# Side-chain replacements in a minibinder against CheD

A binder at this site on CheD, a probable chemoreceptor glutamine deamidase from the Rhizobium/Agrobacterium group, faced a mixed chemical problem. Nonpolar side chains lay among charged groups and exposed backbone, spread over strands, loops and a helix. Covering such a surface means shielding its oily parts from water while leaving its polar atoms with partners.

Target sequence: MSFEWNIGVASKTARPAHRIMVAQGEHVITDDRNVVLSTVLGSCVAACIRDPAIGLGGMNHFVLPGPINRTMDRYEAARYGCWLMDALVSDLIKYGANPRRLEARIFGGASPAGNNFYNVGARNFDYARLFLASRNITVIEESMGGPRGCKLEYWPASGRADCVALPDRIRHANIEDAAIAGLRVAASRA

Starting minibinder, 66 residues: MRFELDGYTIYIEELAQVSENGNPIVQVMAAEEDEDNIVLSSKVVYLPFKSEEDLFRKVRLFVAIL

All structures and binding outcomes here were computed, and none was measured. Each mutant was made from, and compared with, the best binder so far, called the template.

## p.Ile25Glu/p.Lys58Asn

Binder Ile25, in strand 3, rested on target Ile170, and Lys58, in the binder's helix, lay against target Ile175. Relative to the template, the pair was predicted to give a far poorer binder and was dropped. No reliable binding geometry emerged. A carboxylate beside a nonpolar side chain was a plausible cause, although the shorter Asn58 may have contributed.

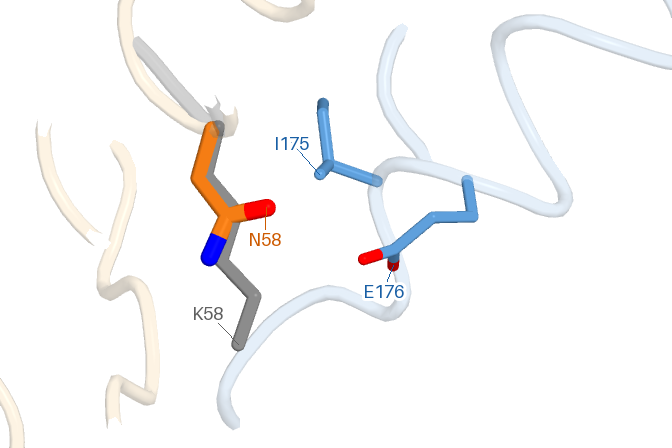
The p.Lys58Asn replacement is overlaid on the template's pose, with the old side chain gray, the new one orange, and target Ile175 and Glu176 blue. Throughout, dashed lines are the polar contacts of just the one model drawn; some don't hold up in repeat predictions, and the text doesn't count them.

## p.Pro48Ser/p.Ile65Leu

Binder Pro48, in strand 4, touched target His172, while helical Ile65 met target Ala178, Ala179 and Val185. In the model, the mutant appeared about as good at binding, and the template stayed. Ser48 kept the histidine contact and added a hydrogen bond, while Leu65 exchanged target Val185 for Ile175. One aliphatic side chain probably stood in for the other.

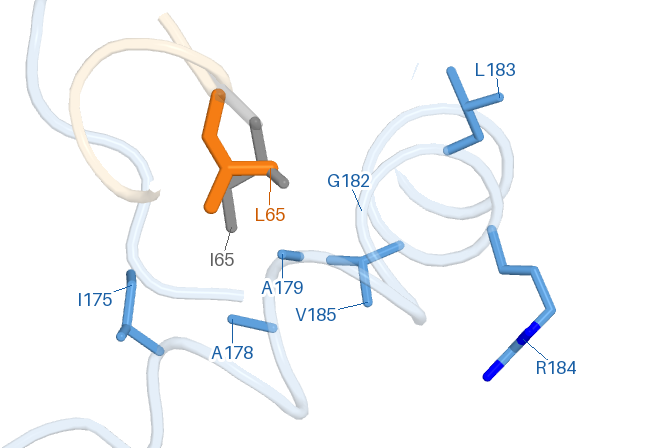
The p.Ile65Leu replacement is shown with target residues including Ile175, Ala178, Ala179 and Val185.

## p.Glu14Asn/p.Leu15Ala

Binder Glu14, in strand 2, grazed target Gly42, and Leu15, in the following loop, leaned on target Leu166 and Ile170. These replacements strongly disfavored predicted binding and were discarded. The mutant could not be placed with confidence. Alanine may have been too short to cover the nonpolar patch, but its effect was not separated from the loss of charge next door.

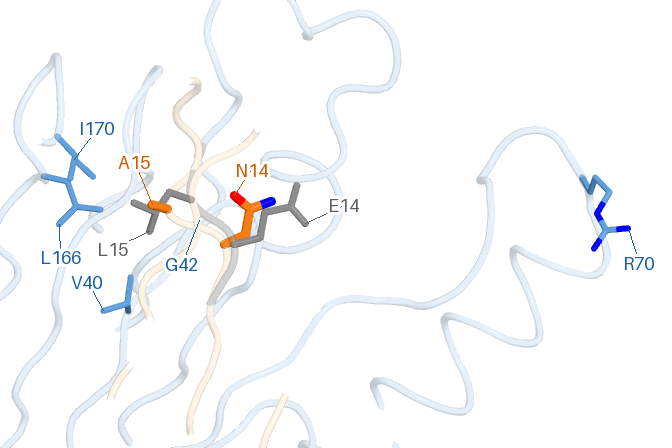
The p.Glu14Asn/p.Leu15Ala pair is shown with target Val40, Gly42, Arg70, Leu166 and Ile170.

## p.Gln27Arg/p.Ile38Val

Binder Gln27, in strand 3, contacted target Val40, and loop residue Ile38 lay against target His18 and Ile20. What the pair produced was much weaker computed binding, so it was not kept. Its position on the target was uncertain. Arginine may have brought charge into a nonpolar spot, and valine, one carbon smaller than isoleucine, may have loosened the loop's packing.

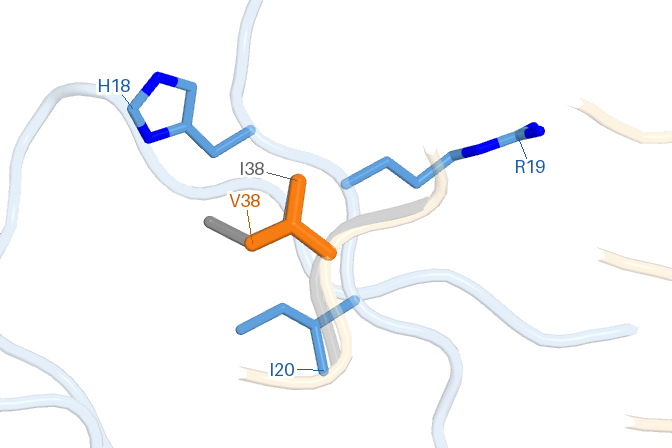
The p.Ile38Val replacement is overlaid on the template's pose beside target His18, Arg19 and Ile20.

## p.Glu13Asp/p.Ile25Glu

Binder Glu13, in strand 2, touched and hydrogen-bonded to target His61, while Ile25 covered target Ile170. This mutant was predicted to be a far poorer binder than the template and was set aside. No dependable complex was obtained. Aspartate may have fallen short of the histidine. Glu25 had now appeared in both this large loss and an earlier one, which cast suspicion on it without isolating it.

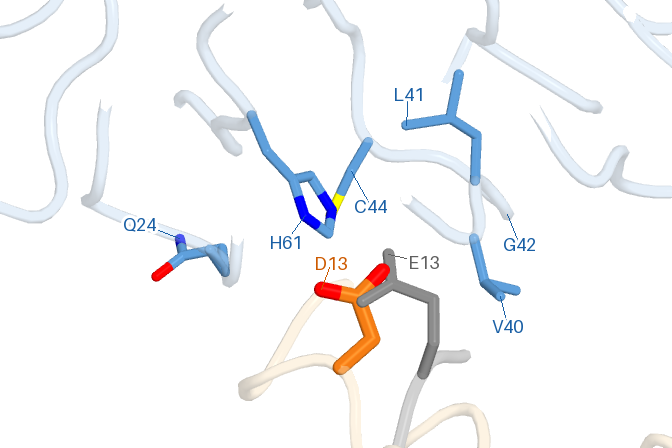
The p.Glu13Asp replacement is shown with target residues including Gln24, Val40 and His61.

## p.Asn37Ile/p.Lys58Leu

Binder loop residue Asn37 brushed target Arg19 and Ile20, and Lys58 rested on target Ile175. In the model, the mutant appeared worse at binding, and the template was retained. Ile37 settled against target Ile20, but Leu58 met target Glu176 instead of Ile175. Lysine offers a flexible hydrocarbon stem with a positive tip, which may have suited this partly nonpolar, partly acidic helix better than leucine or asparagine did.

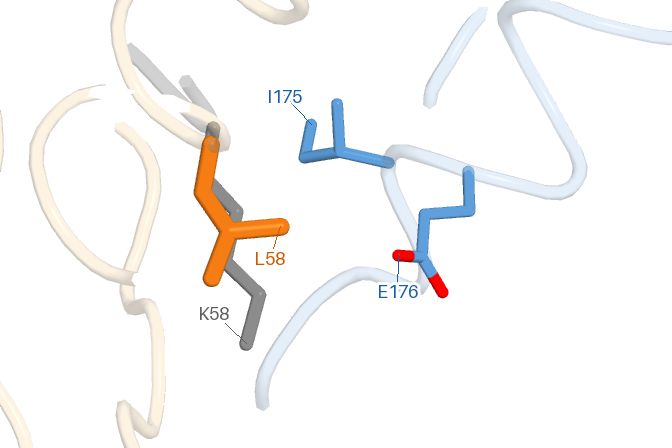
The p.Lys58Leu replacement is shown beside target Ile175 and Glu176.

## p.Ala16Trp/p.Gln17Gly

In the binder loop after strand 2, Ala16 touched target Ala110 and Arg148. Binder Gln17 lay on target Ile170 and hydrogen-bonded to the backbone of target Pro167. The replacements heavily disfavored modelled binding and were dropped. Trp16 spread across target Ser43, Ala110, Ser111, Pro112 and Pro147, whereas Gly17 made no lasting contact. Losing the amide and loosening the loop may have been costly, or tryptophan may have fitted poorly despite its reach.

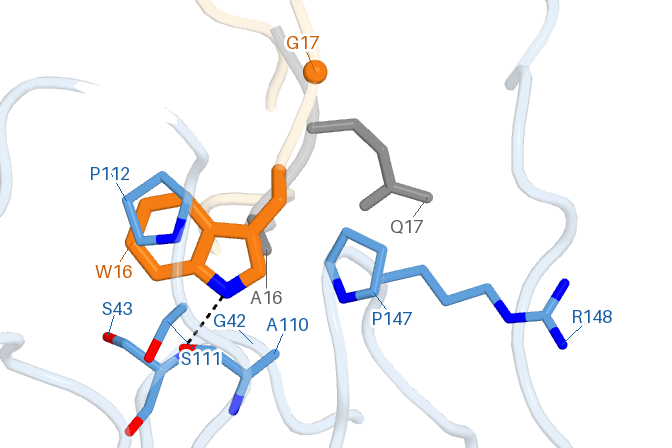
The p.Ala16Trp/p.Gln17Gly pair is shown with target residues including Ser43, Ala110, Pro112, Pro147 and Arg148.

## p.Phe49Tyr/p.Phe62Leu

Binder loop residue Phe49 had no persistent target partner, while helical Phe62 met target Ile175 and Val185. The computed result was essentially unaltered binding, and neither replacement was kept. Tyr49 remained unengaged, Leu62 retained only target Ile175, and binder Val45 gained contact with target Ala173. As with Leu65, contact with target Val185 seemed dispensable.

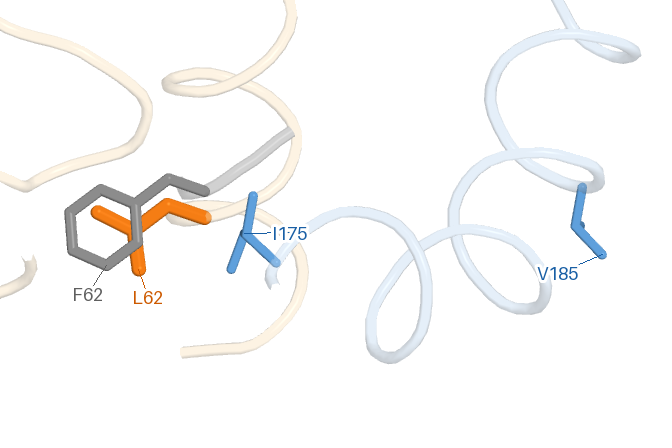
The p.Phe62Leu replacement is shown with target Ile175 and Val185.

## p.Ile38Asn/p.Pro48Ala

Binder Ile38 sat against target His18 and Ile20, and Pro48 against target His172. The pair was predicted to leave a far poorer binder than the template and was discarded. The model found no convincing placement. Since position 48 had already tolerated serine, the likelier cause was a polar amide where Ile38 had supplied nonpolar packing.

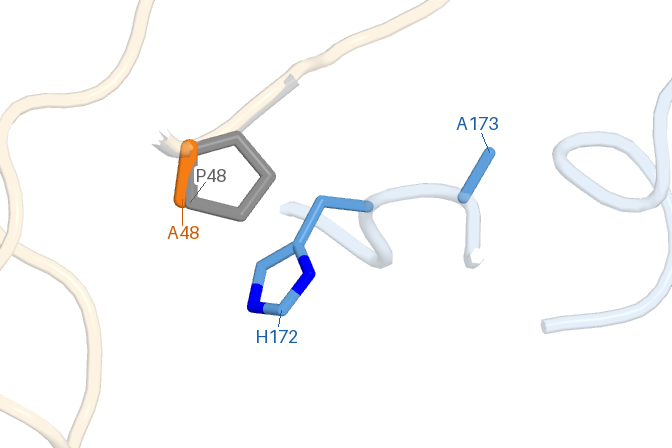
The p.Pro48Ala replacement is overlaid on the template's pose near target His172 and Ala173.

## p.Glu33Arg/p.Leu61Pro

Binder Glu33, in strand 3, skimmed target Met21, and helical Leu61 pressed against target Ile175 and Glu176. In the model, this mutant appeared far worse at binding and was not retained. Its bound arrangement remained unresolved. Proline lacks the backbone NH that a helix needs and probably distorted this one, although the charge reversal could also have mattered.

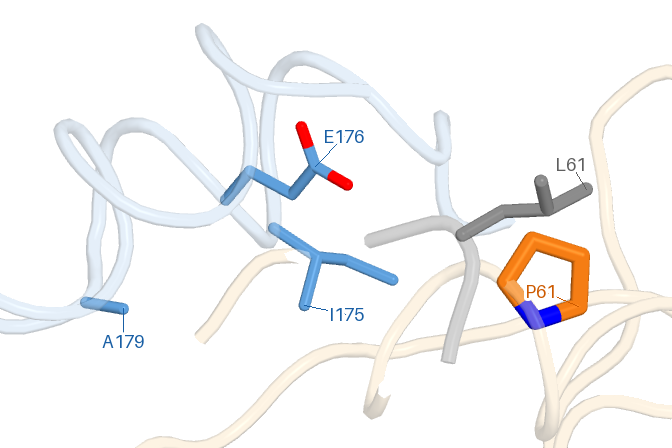
The p.Leu61Pro replacement is shown with target Ile175, Glu176 and Ala179.

## p.Val18Phe/p.Asp36Asn

Both positions lay in binder loops, where Val18 made no consistent contact and Asp36 only grazed target Ile20. The pair favored predicted binding, and this mutant became the template. Phe18 reached target Pro112, while Asn36 remained marginal. Binder Ala16 also gained contact with target Gly42, and Gln17 a hydrogen bond to the backbone of target Asp168. Aromatic rings stack well on proline, making Phe18 the likelier contributor, though removal of the negative charge was not tested separately.

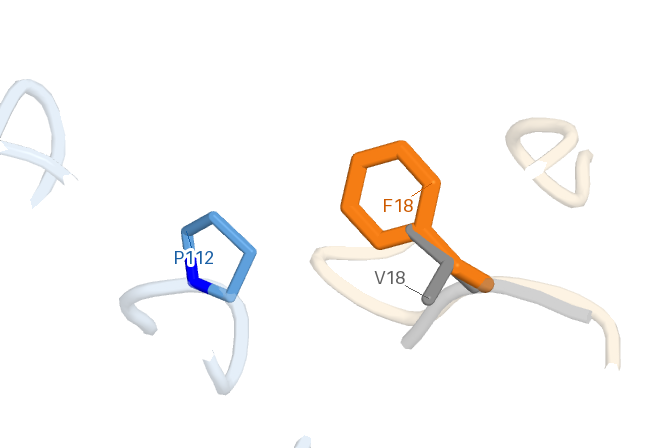
The p.Val18Phe replacement is shown beside target Pro112.

## p.Tyr11Phe/p.Lys43Glu

Binder Tyr11, in strand 2, covered target Met21 and Ala23, while Lys43, in binder strand 4, had no regular partner. The replacements produced little change in computed binding, so the template stood. Phe11 kept the same contacts, suggesting that the hydroxyl was unnecessary, and Glu43 stayed unengaged. Among shifts elsewhere, binder Arg2 gained a hydrogen bond to the backbone of target Met21, and binder Gln17 traded its bond to target Asp168 for one to Ile170.

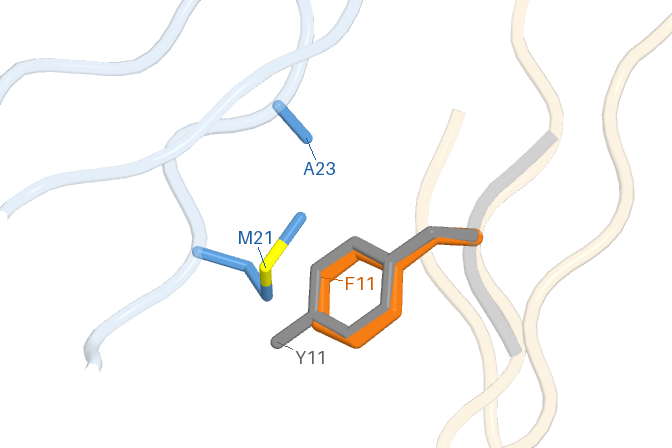
The p.Tyr11Phe replacement is shown with target Met21 and Ala23.

## p.Gln27Trp/p.Pro48Ala

Binder Gln27 touched target Val40, and Pro48 touched target His172. Against the template, the pair was predicted to give a better binder, and both replacements were carried forward. Trp27 spanned target Met21 and Val40, and Ala48 kept the histidine contact, although binder Ala16 lost target Gly42. The broad indole probably covered this nonpolar patch better than glutamine or arginine could. The presence of Ala48 here also pointed to Asn38 as the earlier liability.

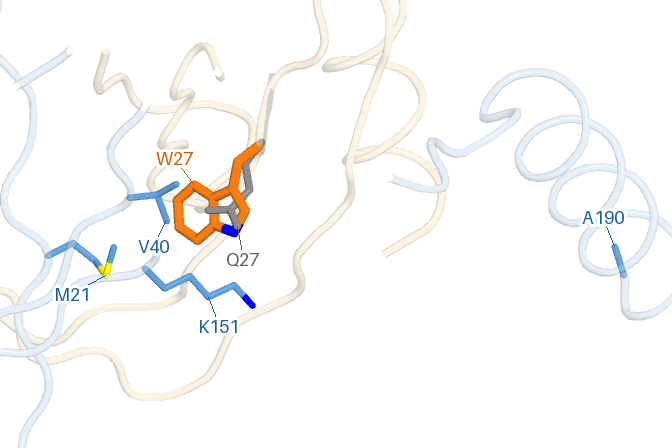
The p.Gln27Trp replacement is shown with target Met21, Val40, Lys151 and Ala190.

## p.Glu13Gln/p.Val44Glu

Binder Glu13 now lay against target Val40 and His61, hydrogen-bonding to the latter, while Val44, in binder strand 4, had no stable contact. In the model, the mutant appeared better at binding and became the template. Gln13 preserved those interactions, Glu44 formed a salt bridge with target Lys151, and binder Ala16 regained target Gly42. The new charge pair may have helped. So may glutamine, which keeps the reach that aspartate lacks and is easier to bury than a carboxylate.

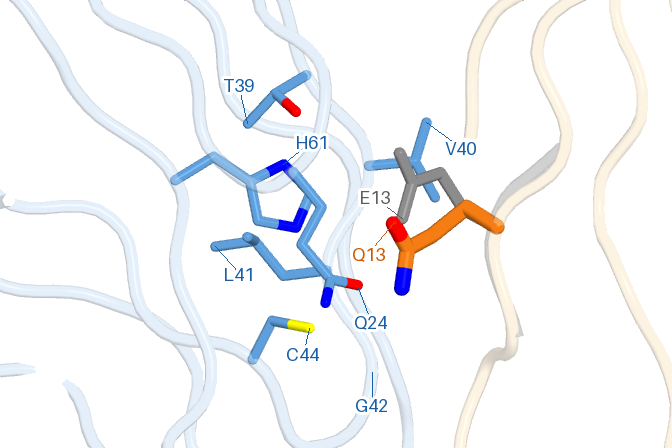
The p.Glu13Gln replacement is shown with target residues including Val40, Gly42 and His61.

## p.Leu15Ile/p.Asn37Asp

Binder Leu15 rested on target Leu166, and Asn37 lightly touched target Arg19 and Ile20. The pair had a roughly neutral influence on predicted binding and was not adopted. Ile15 met target Leu166 and Ile170 and made a main-chain hydrogen bond with target Gly149, while Asp37 stayed peripheral. Binder Gln17 gained a bond to target Ile170 but lost its links to target Arg148, Gly149 and Asp168. Gains and losses around the loop perhaps cancelled.

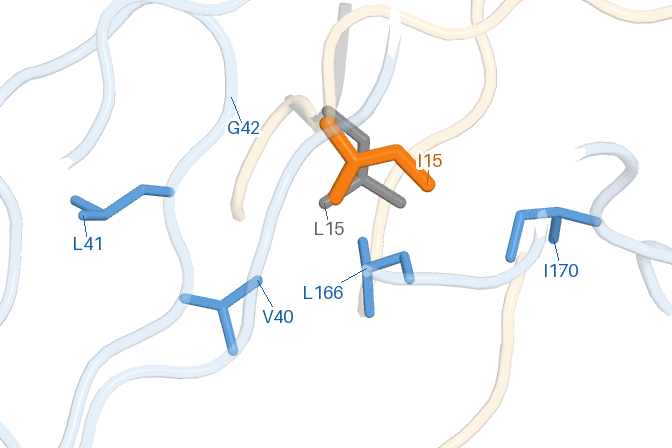
The p.Leu15Ile replacement is shown with target residues including Gly42, Leu166 and Ile170.

## p.Ala16Asn/p.Met29Glu

Binder Ala16 nestled against target Gly42 and Ala110, and Met29, in strand 3, against target Met21. What these replacements produced was weaker modelled binding, and they were dropped. Asn16 met target Ser43 and Pro112 instead, and binder Gln17 lost its links to target Arg148, Gly149 and Asp168. Glu29 still touched target Met21 and formed a salt bridge with target Arg19. That bridge apparently could not repay a disturbed loop, the cost of charge beside methionine, or both.

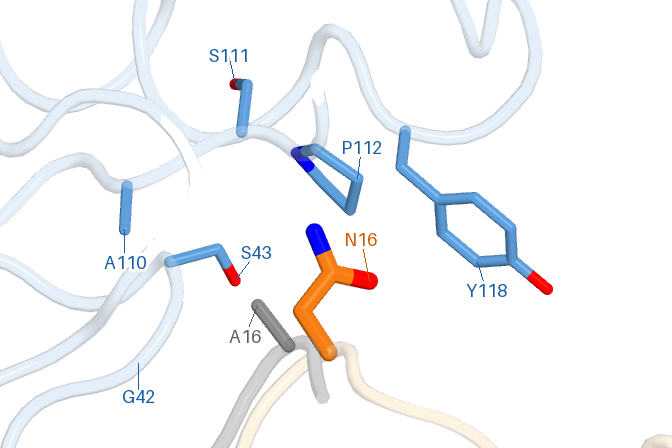
The p.Ala16Asn replacement is shown with target residues including Gly42, Ser43, Ala110 and Pro112.

## p.Arg2Tyr/p.Gln17Phe

Binder Arg2, in strand 1, formed a salt bridge with target Glu26 and a hydrogen bond to the backbone of target Met21. Binder Gln17 touched target Arg148 and Ile170 and bonded to the target backbone at Gly149, Pro167 and Asp168. The mutant was predicted to be a far poorer binder than the template and was discarded.

Tyr2 touched target Ala23 and Glu26, with a hydrogen bond replacing the salt bridge. Phe17 lay against target Pro147, Arg148 and Ile170 without the backbone bonds. Glycine had also removed the amide here, so its loss was a consistent explanation, though neither replacement was tested alone.

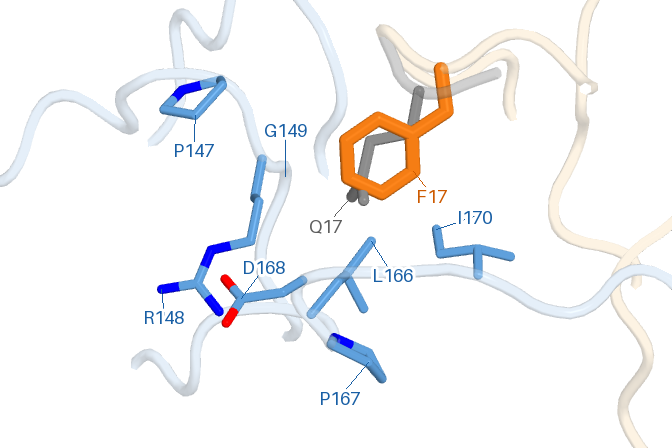
The p.Gln17Phe replacement is shown with target residues including Arg148, Gly149, Pro167, Asp168 and Ile170.

## The resulting design

The best design overall carried p.Glu13Gln/p.Val18Phe/p.Gln27Trp/p.Asp36Asn/p.Val44Glu/p.Pro48Ala. It was predicted to bind far better than the start, with a confidently modelled interface.

Final sequence: MRFELDGYTIYIQELAQFSENGNPIVWVMAAEEDENNIVLSSKEVYLAFKSEEDLFRKVRLFVAIL

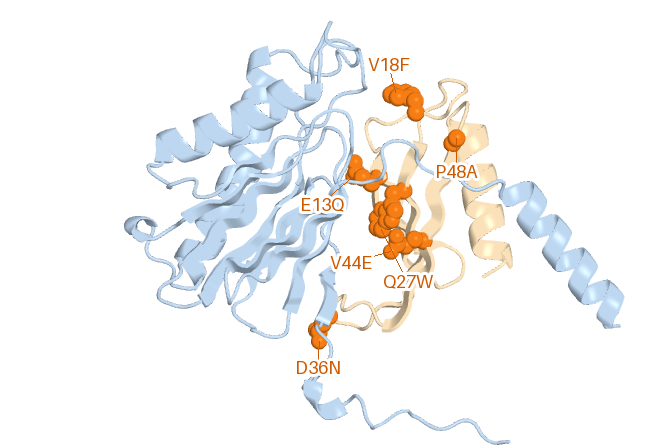
The whole final complex is shown with the target pale blue, the binder pale orange, and side chains that differ from the start as orange spheres.

## What CheD asked of a binder

The predictions favored nonpolar cover over nonpolar patches. Binder Trp27, Met29 and an aromatic ring at 11 surrounded target Met21, and Phe18 met target Pro112. Leucine or isoleucine at binder position 15 covered target Leu166, while binder Ile25 and Ile38 covered target Ile170 and Ile20, respectively. Against the target helix, the favored binder face held Lys58, Leu61 and sizeable nonpolar side chains at 62 and 65.

Polar groups were favored where they had defined partners: binder Gln13 with target His61, and binder Gln17, beside a small Ala16, with the target's loop backbone. Binder Arg2, Glu44 and Arg57 paired with target Glu26, Lys151 and Glu176, respectively. Binder Val39 and Tyr46 supplied main-chain hydrogen bonds, although they, like Arg57, were never varied.

Because replacements came in pairs, individual preferences remained inferences. On that footing, the predictions argued against charge at binder positions 25, 27 and 29, shorter side chains at 13, 15 and 38, extra bulk at 16, loss of Arg2 or the Gln17 amide, and proline within the helix.